# Side-chain edits in a minibinder for a plant glutaredoxin

The target is a glutaredoxin domain-containing protein from flowering plants (Mesangiospermae).

Target sequence: MDKVMKLASQRAVVIFSFSSCCMCYSVKRLFHELGVNASVYELDEEPRGAEMEKALVKLMGRKPPVPAIFIGGRLIGSTDRIMSLHLGGKLVPLLRDAGALWL

Starting binder, 91 residues: SHEDRRLRRQLRRAIRLIEDLVDDFFEMAAVLIGDDKKGKKAAKEARRDVENDIEAMKRIVDNEPDVDRAERRADRGIKRVIRKYEEFQAQ

This is the structural model for those sequences.
Amino acid sequence: MDKVMKLASQRAVVIFSFSSCCMCYSVKRLFHELGVNASVYELDEEPRGAEMEKALVKLMGRKPPVPAIFIGGRLIGSTDRIMSLHLGGKLVPLLRDAGALWL
Amino acid sequence: SHEDRRLRRQLRRAIRLIEDLVDDFFEMAAVLIGDDKKGKKAAKEARRDVENDIEAMKRIVDNEPDVDRAERRADRGIKRVIRKYEEFQAQ
Repeated sequence: MDKVMKLASQRAVVIFSFSSCCMCYSVKRLFHELGVNASVYELDEEPRGAEMEKALVKLMGRKPPVPAIFIGGRLIGSTDRIMSLHLGGKLVPLLRDAGALWL
Repeated sequence: SHEDRRLRRQLRRAIRLIEDLVDDFFEMAAVLIGDDKKGKKAAKEARRDVENDIEAMKRIVDNEPDVDRAERRADRGIKRVIRKYEEFQAQ
């Protein structure tokens, strides 16, 4: 729990991911297309990845718990939440408020 | 109204970006599947199903007179797309 929250608070956009996850790839692409330099943590490559995965399962209430997206240190959710925010025109303002976009 | 037209353009742009991400997903899935004939067939069927949902969302945005209702209907469509995607990936 503490490791996840620490990493999530260190950058404007933090994505927890598995390197072989196709949905995680799609989310990374979305932020790249928006011009956001997201910090990505691949749980299958992290030394404490199993501990972090367990914490994310608890926070997300699902398995697999990825992609898990934090913006401005707050858990936003997974792919469906991000796509709904984008569809509704709310994702870009949220990113600006967190300092992830400056224009 | 001008605002309604602007919101519809925003919805169309968002749906096209989602379409591009879905295309990237299925191209990555094809690489991971390789020569597995069962996997290739499942991916092709899932892709067609998702593409049909995306086309339905485009038609909603173009044809629904109430832009707020268009957004809500398109949002339900995107949630179906994400569910199908997750179900495919779990296989």

The site on the target is mostly helical. Target residues C22, M23, Y25, L30, M83 and L87 offer largely nonpolar surface, interspersed with the polar S26, S84 and H86 and the charged R29, E33 and D80. A target loop adds R62. The binder meets this site with its first and third helices.

All structures and binding effects here are computed estimates that experiments would have to confirm. Each variant makes one edit to the template, meaning the best design so far, which is initially the starting binder.

## L to V at position 21

Against the template, the variant with L to V at position 21 roughly ties on predicted affinity. Binder L21, in helix 1, rests against target S26, R29 and M83. Valine is a carbon shorter and reaches only S26, so the extra reach of leucine seems to contribute little here. The template keeps L21.

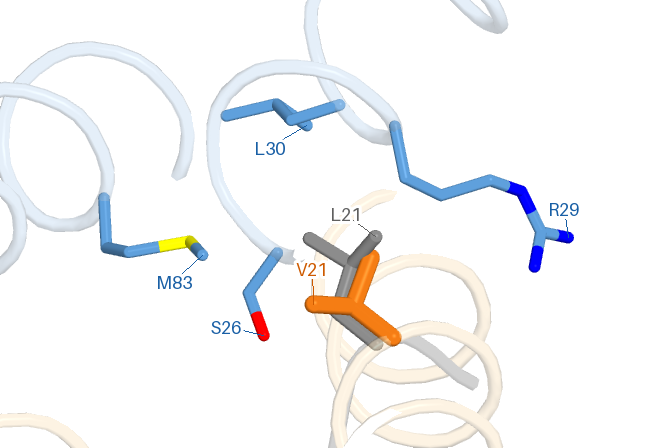
L to V at position 21, with the old side chain in gray, the new one in orange and target S26, R29, L30 and M83 in blue. In every panel, a dashed line is a polar contact in that particular model; only those that persist from model to model count as bonds in the text.

## L to Y at position 32

The variant with L to Y at position 32 is expected to bind about as well as the template. Binder L32 only grazes target S20 and C22, and tyrosine finds no lasting contact. A large ring probably offers little where it has no surface to lie against. L32 stays.

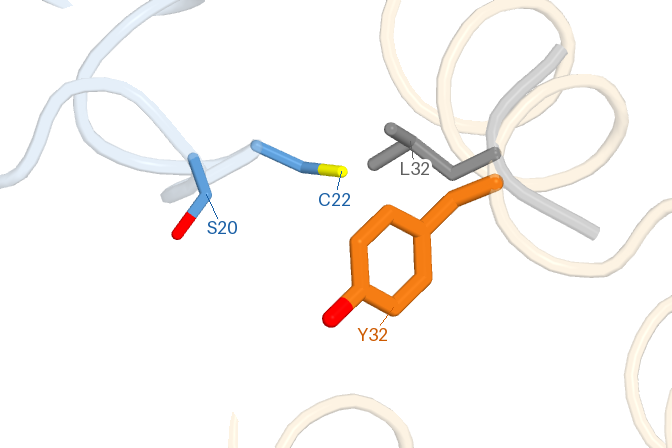
L to Y at position 32, with target S20 and C22.

## D to A at position 24

For D to A at position 24, the prediction is improved binding. Binder D24 forms a salt bridge with target R29, whereas alanine nestles against target Y25, S26 and R29. Elsewhere, binder Q10 gains a hydrogen bond to the backbone of target L87 and contact with target G89. Binder L17 reaches target L34, and binder L21 leaves target R29.

A salt bridge does not always pay for itself. Stripping water from a carboxylate is costly, and an uncharged side chain may suit this spot because it avoids that cost. A24 enters the template.

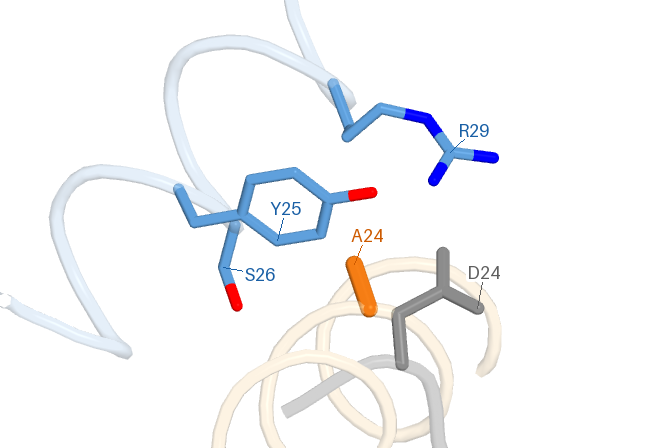
D to A at position 24, with target Y25, S26 and R29.

## Q to I at position 89

Q to I at position 89 is worth a look, because it is predicted to impair binding. Binder Q89, near the end of helix 3, hydrogen-bonds to the backbone of target C22 and M23. Isoleucine touches C22, but its side chain cannot form such bonds. A hydrophobic group may be a poor neighbor for this stretch of polar backbone. The template keeps Q89.

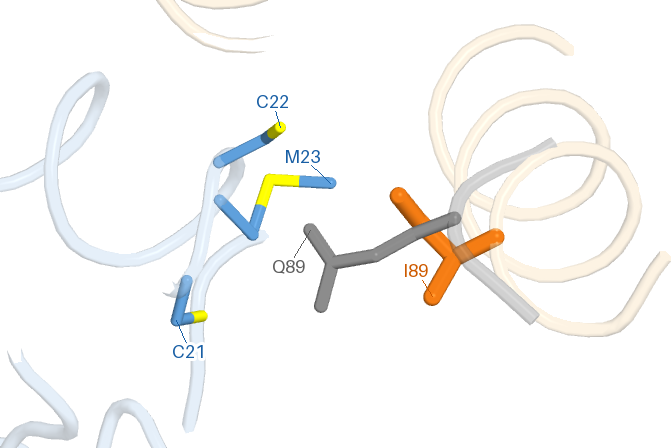
Q to I at position 89, with target C21, C22 and M23.

## D to K at position 20

Against the template, the variant with D to K at position 20 wins on predicted affinity. Binder D20 holds a negative charge near target E33, which is also negative. Lysine lies along E33 and forms a salt bridge with it. The gain most likely comes from turning repulsion into attraction, and K20 is carried forward.

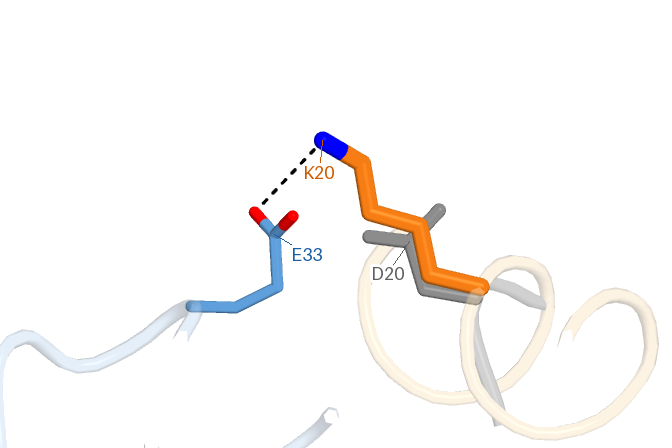
D to K at position 20, with target E33.

## L to S at position 17

The variant with L to S at position 17 is expected to bind about as tightly as the template. Binder L17 contacts target L30, E33, L34 and H86. Serine trades this packing for a hydrogen bond to H86, and binder K20 stops lying against target E33. The polar bond may offset the lost nonpolar contact. L17 stays.

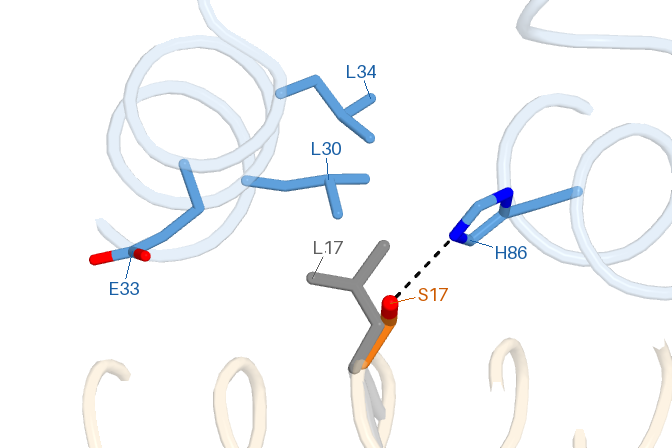
L to S at position 17, with target L30, E33, L34 and H86.

## Q to F at position 89

For Q to F at position 89, the computed result is impaired binding. Phenylalanine leans on target C22 and gives up glutamine's hydrogen bonds to the backbone of target C22 and M23. An aromatic ring thus fares like the branched isoleucine, which suggests that the trouble is nonpolar character more than shape. Q89 remains.

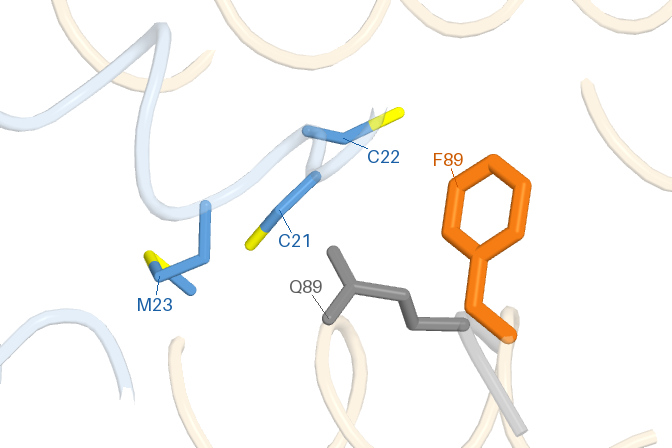
Q to F at position 89, with target C21, C22 and M23.

## L to Y at position 11

L to Y at position 11 deserves a look, because it is predicted to improve binding. Both side chains sit against target L87. With tyrosine, binder Q10 gains a hydrogen bond to the backbone of target G88, and binder I82 gains contact with target M23. The broad ring may cover L87 better or subtly reseat the binder, though the contacts do not settle which. Y11 joins the template.

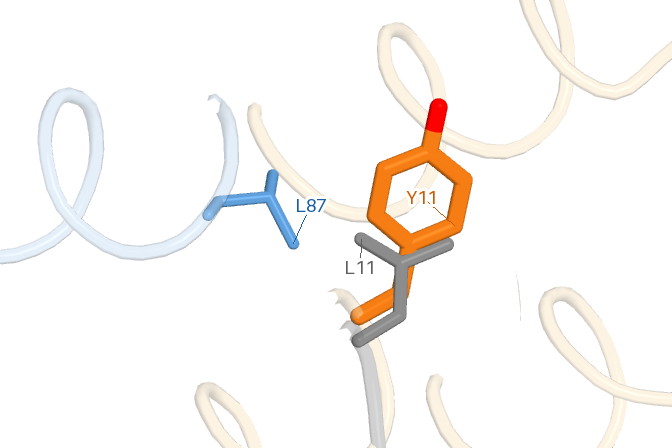
L to Y at position 11, with target L87.

## K to E at position 20

Against the template, the variant with K to E at position 20 loses on predicted affinity. Glutamate gives up lysine's packing and salt bridge with target E33 and brings like charges together again. A new contact between binder Q89 and target C21 does not make up the difference. Both acidic residues rank below lysine, pointing to charge as the deciding property. K20 stays.

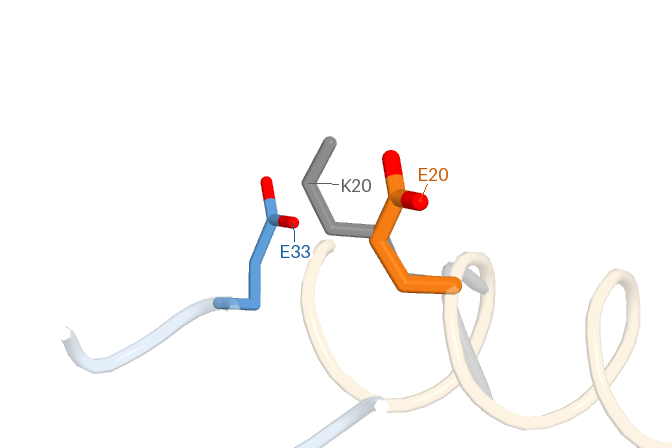
K to E at position 20, with target E33.

## A to L at position 14

The variant with A to L at position 14 is expected to bind far less tightly than the template. Binder A14 fits against target H86 and L87. Leucine keeps those neighbors and adds target M83. However, binder Q10 loses its hydrogen bond to the backbone of target G88 and its contact with target G89, and binder L17 loses target L34.

Losses on either side of position 14 suggest that leucine acts as a wedge in a space suited to a methyl group. A side chain can touch more of the target while the interface as a whole suffers. The template keeps A14.

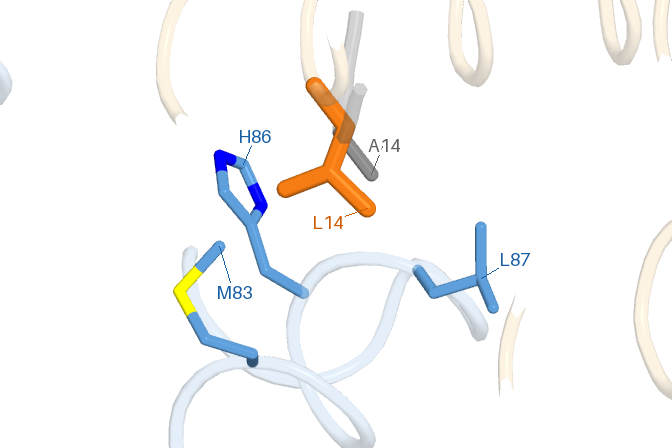
A to L at position 14, with target M83, H86 and L87.

## Y to L at position 85

For Y to L at position 85, the prediction is improved binding. Both residues contact target M23 from helix 3. Nearby, binder I82 shifts from target M23 to M83. Binder L17 exchanges target L34 for E33, and binder K79 loses a hydrogen bond to target S84. The smaller leucine may fit the methionine more comfortably, but these mixed changes give no clear explanation. L85 is carried forward.

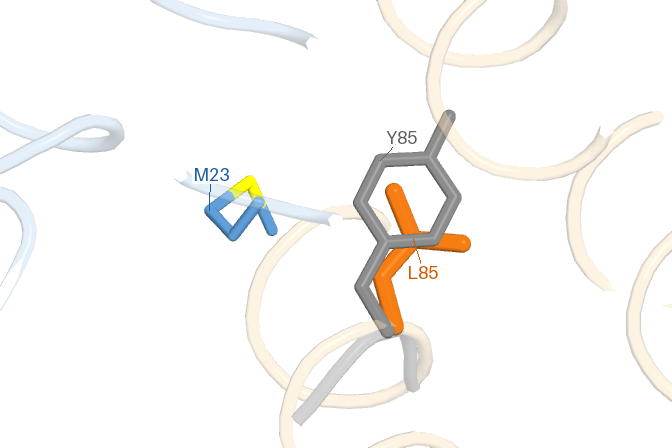
Y to L at position 85, with target M23.

## A to S at position 24

A to S at position 24 is worth a look, because it hardly moves predicted binding. Serine keeps alanine's contacts with target Y25 and R29 and replaces packing against target S26 with a hydrogen bond. Binder L17 regains target L34, while binder L21 and L32 lose target M83 and S20, respectively. The new bond may simply replace one that the hydroxyl would make with water. A24 stays.

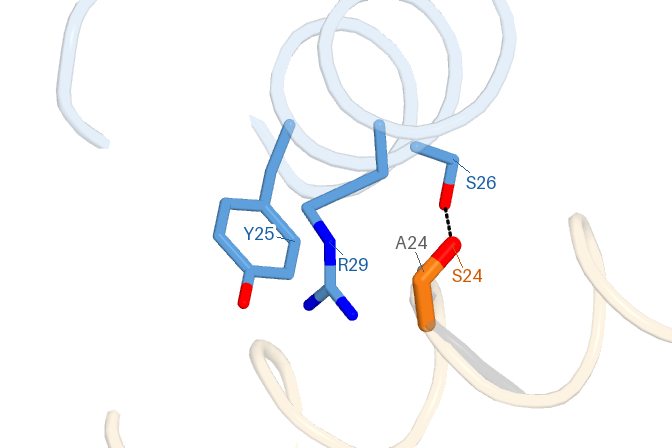
A to S at position 24, with target Y25, S26 and R29.

## I to L at position 82

Against the template, the variant with I to L at position 82 comes out about even on predicted affinity. Both isomers touch target T79 and D80, but leucine reaches target M23 in place of M83. Binder K79 recovers its hydrogen bond to target S84, and binder L21 loses target M83. Exchanging one methionine for another looks like an even trade. I82 remains.

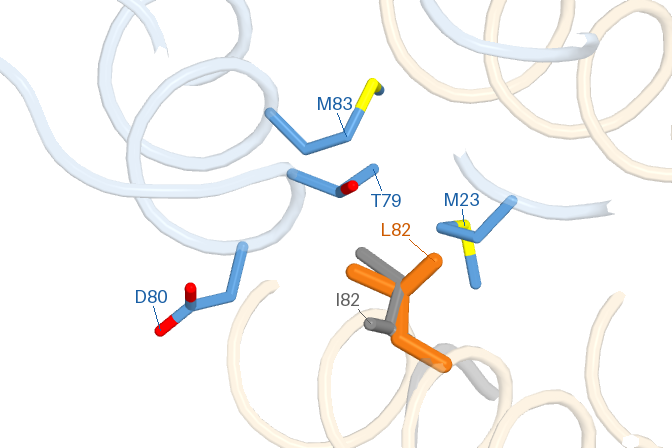
I to L at position 82, with target M23, T79, D80 and M83.

## Q to R at position 89

The variant with Q to R at position 89 is expected to bind about as well as the template. Arginine abandons glutamine's contacts with target C22 and M23, including the backbone hydrogen bonds, and merely brushes target P64.

Losing those bonds therefore cannot alone explain the isoleucine and phenylalanine results. A reading that fits all of these edits is that the position prefers a polar side chain, which can either bond to the target or remain in water. The template keeps Q89.

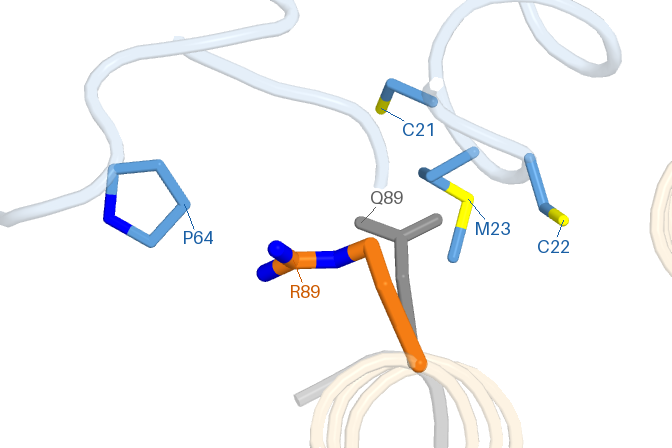
Q to R at position 89, with target C21, C22, M23 and P64.

## A to N at position 24

For A to N at position 24, computed binding is essentially unaltered. Like alanine, asparagine lies against target Y25, S26 and R29. Binder L21 moves from target M83 to T79, while binder L17 and L32 lose target E33 and S20, respectively. Asparagine is nearly the size of aspartate yet matches alanine, which supports charge as the drawback of the original D24. A24 stays.

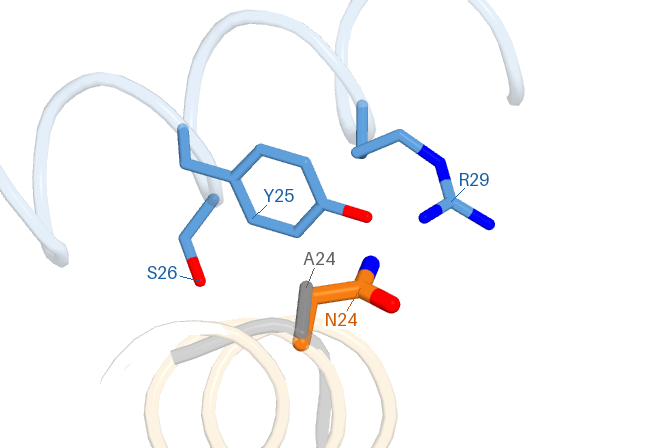
A to N at position 24, with target Y25, S26 and R29.

## L to T at position 32

L to T at position 32 merits a look, because it leaves predicted binding about where it is. In the current template, binder L32 touches target S20, while threonine makes no persistent contact. Tyrosine also ties here, so this position at the rim probably contributes little. L32 remains.

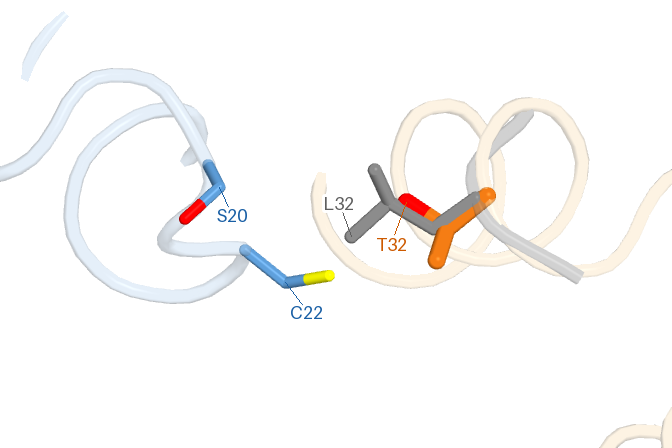
L to T at position 32, with target S20 and C22.

## A to Y at position 24

Against the template, the variant with A to Y at position 24 roughly ties on predicted affinity. Tyrosine keeps alanine's contacts with target Y25, S26 and R29, extends to target L30 and E33, and hydrogen-bonds to E33. Binder I18 picks up target M83 as binder L21 leaves it for target M23 and L30. Binder L17 and L32 lose target E33 and S20, respectively. There appears to be room for a ring, but the surrounding rearrangement may cancel its benefit. The template keeps A24.

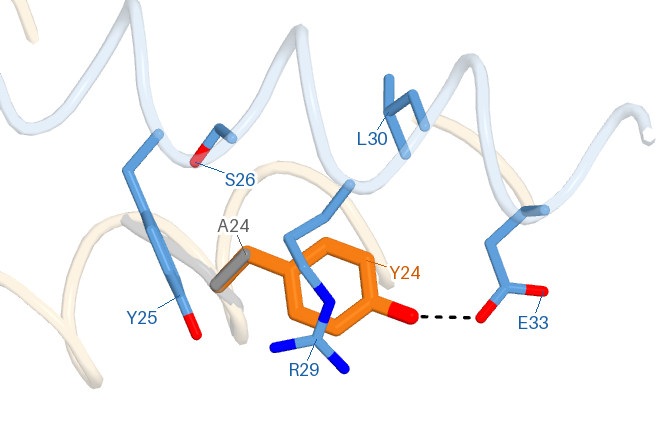
A to Y at position 24, with target Y25, S26, R29, L30 and E33.

## The resulting design

The best design of the series is: SHEDRRLRRQYRRAIRLIEKLVDAFFEMAAVLIGDDKKGKKAAKEARRDVENDIEAMKRIVDNEPDVDRAERRADRGIKRVIRKLEEFQAQ

It carries L to Y at position 11, D to K at position 20, D to A at position 24 and Y to L at position 85. Its predicted binding is far better than that of the starting binder, and its interface is modelled with confidence.

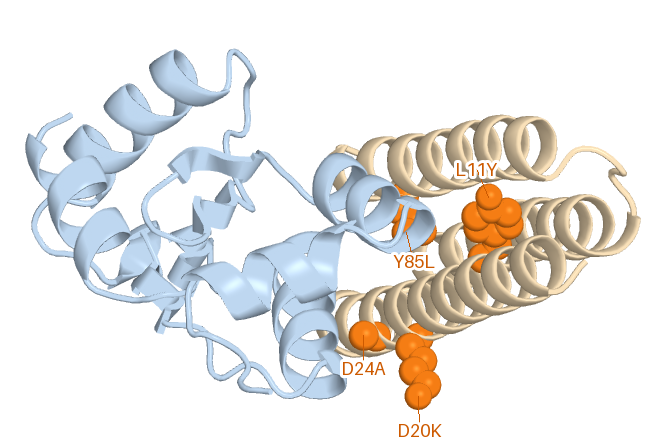
The whole final complex, with the target in pale blue, the binder in pale orange and the side chains that differ from the start as orange spheres.

## What this target wants from a binder

Around target H86 and L87, the predictions favor tyrosine over leucine at binder position 11 and a small alanine at position 14, with binder Q10 bonding to the nearby target backbone. Farther along helix 1, they favor a positive side chain at position 20, opposite target E33, and an uncharged one at position 24, where alanine, serine, asparagine and tyrosine do about equally well.

On helix 3, they favor leucine over tyrosine at position 85, against target M23. Either isoleucine or leucine serves at position 82, and a polar glutamine or arginine suits position 89.

Other binder residues support the modelled interface but are untested. Binder F25 and M28 cover the region around target C22, and binder I78 lies against target M83 and L87. Binder E27, D75 and E86 pair with target R29, S84 and R62, respectively. Binder positions 17, 21 and 32 tolerate the replacements tried.

The predictions argue against an acidic residue at binder position 20, aspartate at 24, a hydrophobic side chain at 89 and, most strongly, the bulk of leucine at 14.